Student: The target is an ABM domain-containing protein from Streptomyces: MVVTMPPLGMRDGSARNSRCMKARHAMIRCMEKMTMLTLRPSAGRVEEVIAYYRTAGILEGSGAITAHVLVAEDDPGTVVVAALWADPAAYATWQNSPERLEFGRGMAPFFDSADGAHTREFRVAHGNIPDP

The starting binder is a nanobody: QVQLQESGGGLVQAGGSLRLSCAVSGSFFPGDKVDWYRQAPGKQRELVASLNFFGVENYADSVKGRFTITRDNAKNTVYLQMNSLKPEDTAVYYCHATGGSGGTSYPRVDYWGQGTQVTVSS

This is the structural model for those sequences.
């Protein structure tokens, strides 16, 4: 899967101060956001959570550039959903979407407590995916 | 740094409505759980409303049907809509959120606002 990024004009970058939008790769990296959702389902329910993601197809419709459901190799009770977003607005749109809210409600029965979901957000400072 | 700042409090007559806002400033919006607490003079702080990561809402019995918690991630804001207000609702209302550092190895972080006064006159 190739992720398409808009080109960043080097000429435009020279005309603007500290703005990221004109340096090719620097603008893209300044705006991109990665999110890590750590999920700790109830004992024995990790496979059900993974199946729910797969069956619902929710990540495929999220607008993320890439998204993966990961299982921690050293802690199989931990699932991490890693997603790359074009900018913070793309993530916010997803967070507010009715589809995400409905998916979240369907996830709730797989968890014993509110402690079962943790989020972390990162601004991407550097990546190795070339522009097309 | 994430900071929470409440607004929208004030004096209102019984039966009236207020909407509290909690502006979240900083580099991100904590995503795990958002809550409103309140503390009346001489009482312990109590949970009023919560909205967890999965979108499940919970309310104190005393406010069910009258209060609604929402969040808007595009505006980095949490709201508490308070309808049919009673003198018993008089309190300082606090915004609370969790998240932000809940990665694989780190504990969940709690964020608190400074509070906003709501006074309901009879």
């Amino acid at each position: 899967m190739v992720v398409t990024m808009p080109p960043l004009g080097m000429r435009d970058g020279s005309a603007r101060n500290s703005r990221c939008m004109k340096a090719r790769h620097a603008m893209i990296r300044c705006m991109e956001k990665m999110t890590m959702l750590t999920l700790r389902p109830s004992a024995g329910r990790v496979e059900e959570v993974i199946a729910y993601y797969r069956t619902a197809g929710i990540l495929e419709g999220s607008g993320a550039i890439t998204a993966h459901v990961l299982v921690a190799e050293d802690d199989p009770g931990t699932v991490v959903v890693a997603a790359l977003w074009a900018d913070p607005a793309a993530y916010a749109t997803w967070q507010n979407s009715p589809e995400r809210l409905e998916f979240g409600r369907g996830m709730a029965p797989f968890f014993d407590s509110a402690d079962g979901a943790h989020t972390r957000e990162f601004r991407v400072a550097h990546g190795n995916i070339p522009d097309p | 740094q994430v900071q929470l700042q409440e607004s929208g409090g004030g004096l209102v007559q019984a039966g009236g409505s207020l909407r509290l806002s909690c502006a979240v400033s900083g580099s991100f919006f904590p995503g795990d759980k958002v809550d409103w607490y309140r503390q009346a003079p001489g009482k312990q702080r109590e949970l009023v409303a919560s909205l967890n990561f999965f979108g499940v809402e919970n309310y104190a019995d005393s406010v069910k049907g009258r209060f609604t918690i929402t969040r808007d991630n595009a505006k980095n804001t949490v709201y508490l809509q308070m309808n049919s207000l009673k003198p018993e609702d008089t309190a300082v209302y606090y915004c609370h959120a969790t998240g932000g550092s809940g990665g694989t190895s780190y504990p969940r972080v709690d964020y608190w606002g400074q509070g906003t006064q709501v006074t309901v006159s009879s």

Where do they meet?

Tutor: The site spans target helix residues between Q95 and A108, the F111 to D115 loop, and strand residues L37, L39 and A117 to E121. Numbering runs sequentially along each chain. All structures and binding outcomes here are computed estimates, not measurements. Each variant mutates the reference, the best binder so far, and is compared with it.

Student: What happens with D32S, G100Y and R108T?

Tutor: Binder D32 and G100 hydrogen-bond to target T119, while R108 forms a salt bridge with target D115. The predicted effect is strongly negative. No reliable pose emerges, perhaps because several polar anchors change at once.

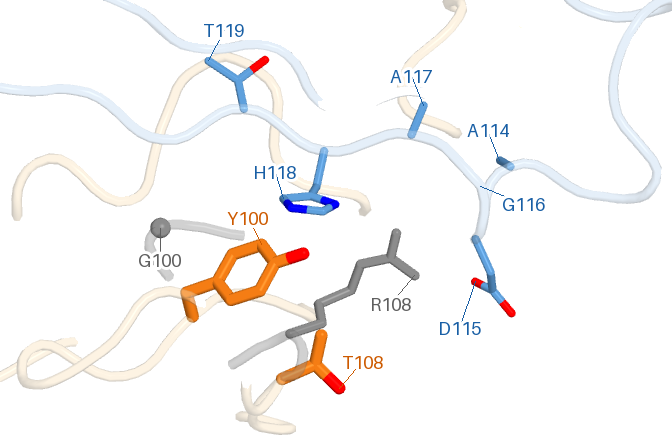
R108T and G100Y near target D115, H118 and T119, with old side chains gray, new ones orange and target residues blue. In every panel, a dashed line is a polar contact in that particular model; the description keeps to bonds found in a majority of the models.

Student: And S105P, in CDR3?

Tutor: Binder S105 has no stable partner. The predicted effect is neutral, so the reference stays. Proline meets target H118 and R120, but one backbone hydrogen bond appears elsewhere as another disappears, possibly an even trade.

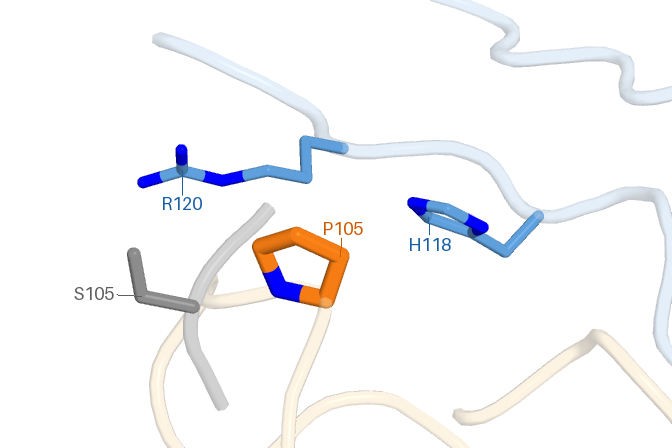
S105P beside target H118 and R120.

Student: What about F54N, G55S and G99N?

Tutor: Binder F54 nestles among target G104, M107, A108, F111 and A117. G55's backbone bonds to target R105, and G99 grazes target T119. Here the predicted effect is sharply negative. The complex cannot be placed confidently; asparagine probably suits that hydrophobic pocket poorly, though the mutations cannot be separated.

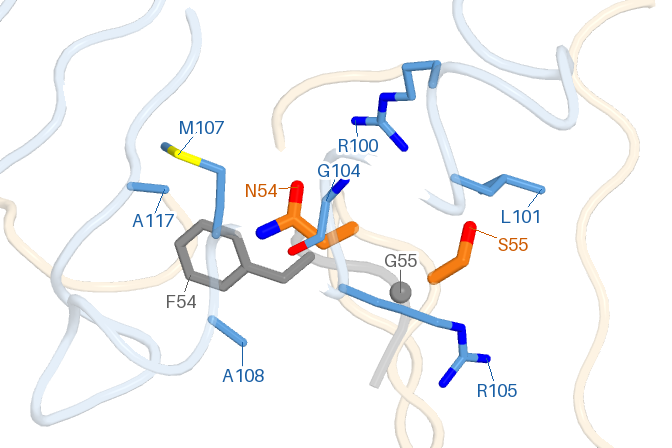
F54N and G55S near target G104, R105, M107 and A108.

Student: How do F54S, G100N and R108Q fare?

Tutor: They replace the binder's pocket ring, a backbone partner of target T119 and the salt bridge to target D115. A large negative effect is predicted. Again the pose is uncertain, and lost burial and lost charge could both contribute.

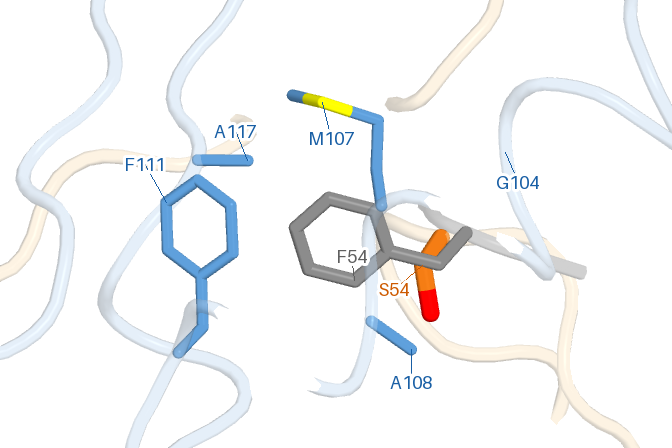
F54S with target G104, M107, A108, F111 and A117.

Student: What does G100P do alone?

Tutor: Binder G100 pairs backbone to backbone with target T119. The predicted effect is negligible, and the reference stands. Proline, which lacks a backbone NH, keeps no steady contact, so that bond seems dispensable here.

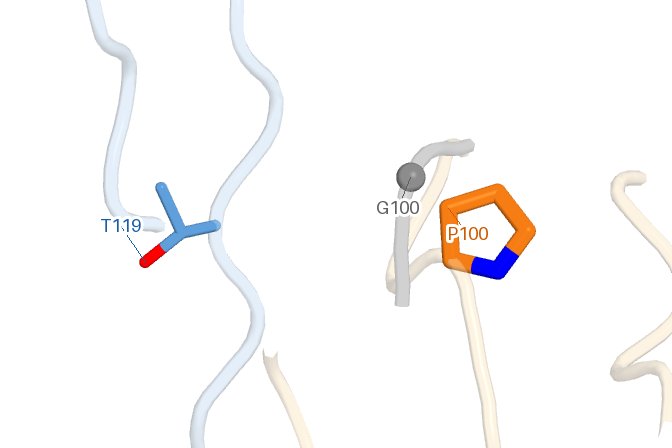
G100P next to target T119.

Student: What comes of F29L, F53L and G99K?

Tutor: Binder F53 rests against target L37, A117 and T119, while F29 brushes target E121 and G99 brushes T119. The predicted effect is positive, making this the reference. The pose shifts: L29 reaches target Y91, L53 keeps L37 and A117, and K99 just reaches E121. Binder K33 gains a salt bridge with target D115, and binder N52 bonds to target A114's backbone. This new hold on the loop may outweigh the lost bonds to target R105, but no single mutation can be credited.

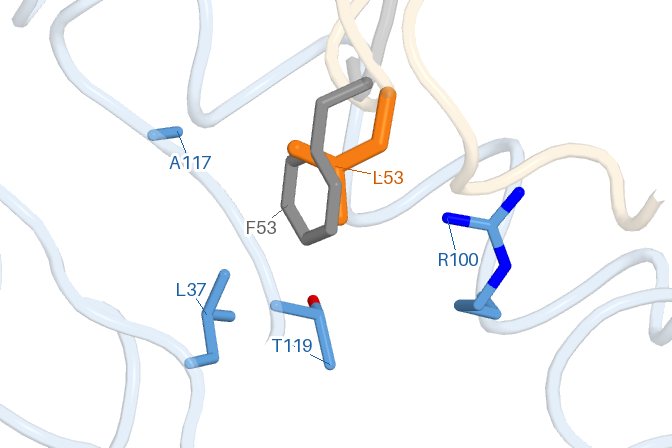
F53L among target L37, R100, A117 and T119.

Student: Suppose S105P is paired with Y106D?

Tutor: Binder S105 has no regular partner, and Y106 leans on target R120. The pair has a positive predicted effect and is carried forward. Neither new residue holds a steady contact, although binder L29 gains target A92 and Q95. The benefit may be indirect; the local contacts do not explain it.

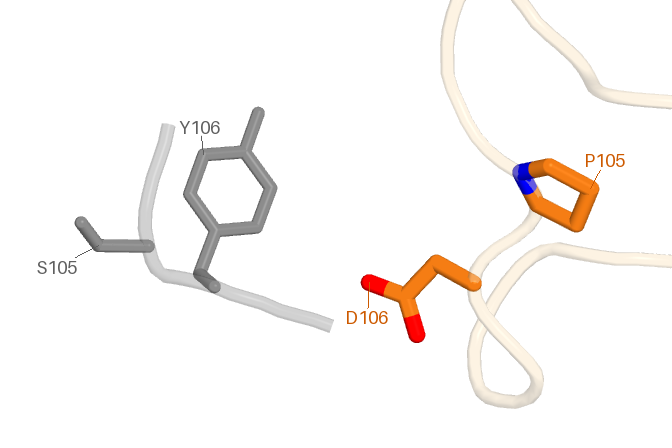
Y106D and S105P, with no target residue near enough to draw.

Student: What about F54W with G102S?

Tutor: Binder F54 occupies its pocket, now including target L39, and G102 skims target H118. The predicted effect is strongly negative. Tryptophan adds target L37 and F103, and S102 still skims H118, but binder L29 and P30 lose contacts around target Y91 to Q95. The bigger ring may lever CDR1 away, though serine could contribute.

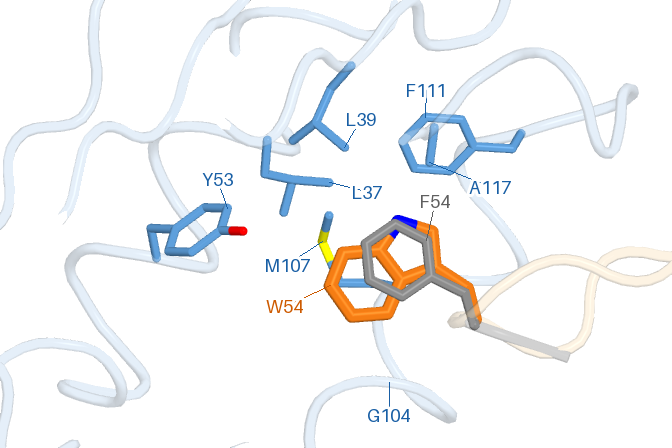
F54W among target L37, L39, M107, F111 and A117.

Student: And P30S, V34M and T98S?

Tutor: Binder P30 lies against target Q95 and N96; V34 and T98 have no lasting partners. Together their predicted effect is positive, and all three enter the reference. S30 hydrogen-bonds to N96 and the Q95 backbone, while M34 and S98 stay unengaged. Binder F28 gains target N96 as L29 loses its contacts. Serine plausibly suits this polar patch, though its share is not isolated.

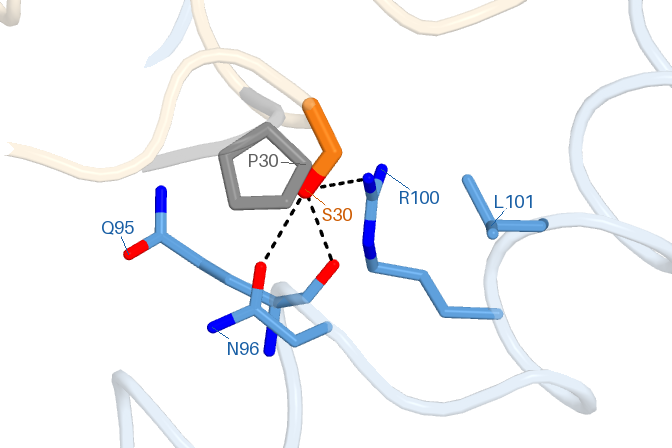
P30S near target Q95, N96, R100 and L101.

Student: What does N58L do?

Tutor: Binder N58 hydrogen-bonds to target S113 and the A114 backbone. The predicted effect is negative. Leucine only grazes that loop, and probably suffers because its similarly sized side chain cannot hydrogen-bond.

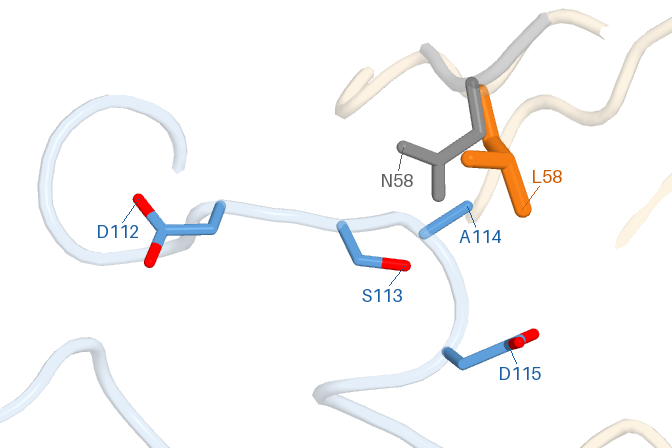
N58L beside target D112, S113, A114 and D115.

Student: And N52V?

Tutor: Binder N52 sits against target A114 and bonds to its backbone. For this lone mutation, the predicted effect is heavily negative. No dependable pose remains, suggesting that the amide anchors the loop in a way branched, nonpolar valine cannot.

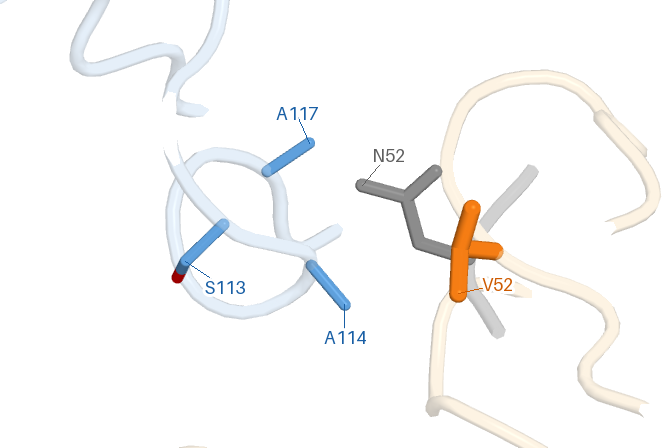
N52V near target S113, A114 and A117.

Student: How about S30G, L53H and S101Y?

Tutor: Binder S30 bonds to target Q95 and N96, L53 touches target A117, and S101 has no consistent partner. The predicted effect comes out negative. G30's backbone bonds to target R100, H53 meets R100 and A117, and Y101 meets target H118. These additions perhaps fail to repay the loss of serine's bonds.

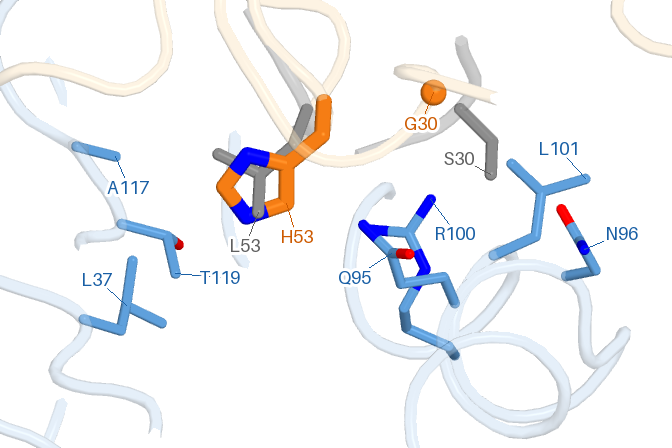
L53H and S30G near target Q95, N96, R100 and A117.

Student: What follows from N52G, V56G and S101R?

Tutor: Binder N52 holds target A114, V56 lies against target A108, S113 and A114, and S101 is unengaged. Their predicted effect is strongly negative. Both glycines make only glancing contact, and R101 lands beside target R120. Lost packing, lost hydrogen bonding and repulsion between positive charges may all count.

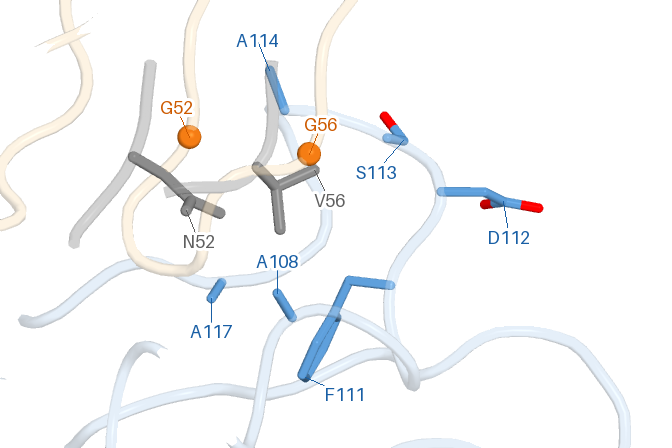
V56G and N52G near target A108, F111, S113 and A114.

Student: And S50D, N52V and V56T?

Tutor: All three binder positions touch target A114: S50 lightly, V56 by packing and N52 with a hydrogen bond. The predicted effect is markedly negative. No credible pose appears, as with N52V alone, so this says little about the other two.

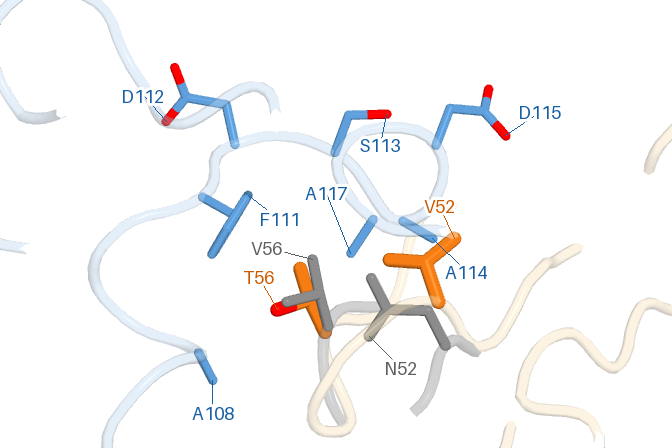
V56T and N52V near target A108, S113, A114 and D115.

Student: What about G31F?

Tutor: Binder G31 only brushes target Q95 and R100. The predicted effect is positive, and this becomes the reference. The ring itself finds no steady partner. However, binder S27 now bonds to target N96, L29 meets target L101 and D32 regains target H118, while binder F28, L53 and N58 each give up a contact. Replacing flexible glycine may reshape CDR1 so its neighbors fit better.

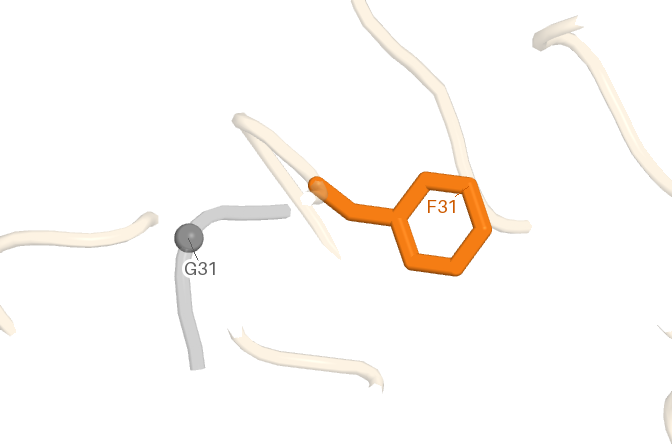
G31F, with no target residue close enough to show.

Student: How do K33H, F54E and N58M fare?

Tutor: Binder K33 pairs with target D115, F54 fills the pocket, and N58 bonds to the backbone of target D112 and A114. A large negative effect is predicted. The pose is unresolved. Burying glutamate is probably costly, and the other mutations may weaken the hold on the loop.

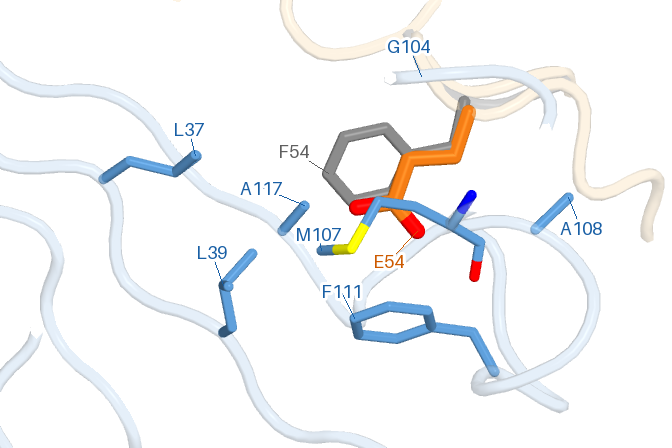
F54E with target L39, M107, A108, F111 and A117.

Student: And D32S, L53I and V56T?

Tutor: Binder D32 touches target H118 and bonds to T119, L53 skims target R100 and A117, and V56 rests on target A108, S113 and A114. The predicted effect is severely negative. There is no trustworthy pose. Serine may be too short to replace aspartate, but D32S never appears alone.

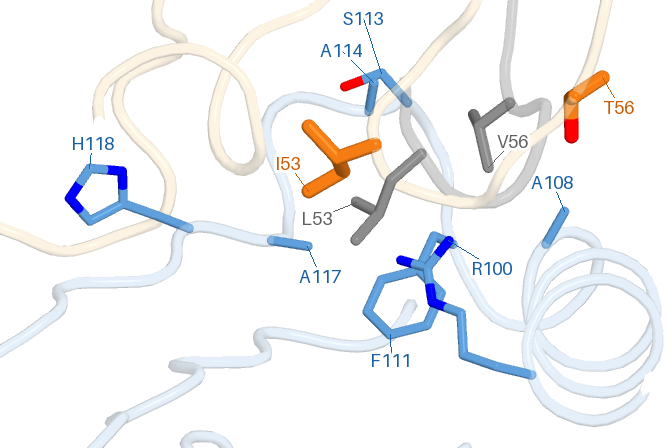
L53I and V56T near target R100, A108, A114 and A117.

Student: What about G103S and P107D?

Tutor: Neither binder residue has a steady partner. The predicted effect is essentially nil, leaving the reference unchanged. S103 stays unengaged and D107 just reaches target R120, apparently too loosely to matter, while small contacts form elsewhere.

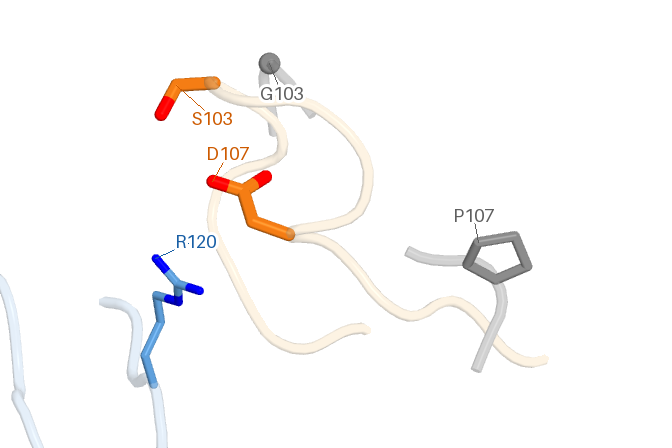
P107D and G103S with target R120.

Student: Which design is best overall?

Tutor: The G31F variant, which also carries F29L, P30S, V34M, F53L, T98S, G99K, S105P and Y106D. It is predicted to bind far better than the start, with a confidently modelled interface.

Its sequence is: QVQLQESGGGLVQAGGSLRLSCAVSGSFLSFDKMDWYRQAPGKQRELVASLNLFGVENYADSVKGRFTITRDNAKNTVYLQMNSLKPEDTAVYYCHASKGSGGTPDPRVDYWGQGTQVTVSS

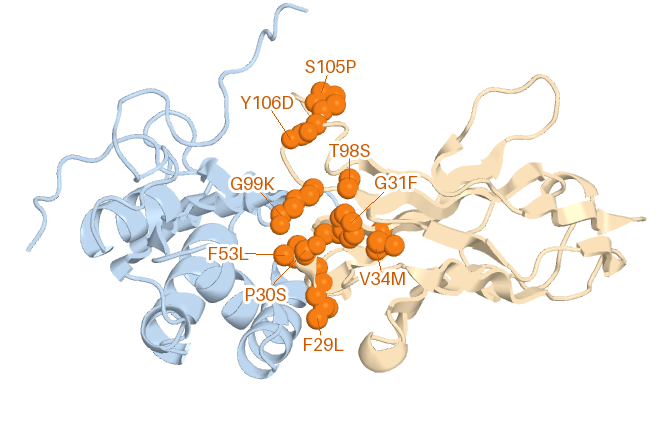
The final complex, with the target pale blue, the binder pale orange and side chains that differ from the start as orange spheres.

Student: So what does this target want from a binder?

Tutor: The predictions favor phenylalanine at binder position 54, in the hydrophobic pocket of target L39, G104, M107, A108, F111 and A117, with V56 at its rim. Along the target's D112 to D115 loop, they favor the hydrogen-bonding amides of binder N52 and N58, the best-isolated evidence, alongside positive K33 opposite target D115. On the strand, binder D32 and G100 bond to target T119, and K99 forms a salt bridge with target E121. CDR1 meets the helix through polar S27 at target N96 and hydrophobic L29 at target L101.

They disfavor nonpolar replacements at binder 52 and 58. Less certainly, since these mutations come in groups, they argue against polar, charged or larger residues at 54, shortening D32, altering V56, and placing a positive charge beside target R120.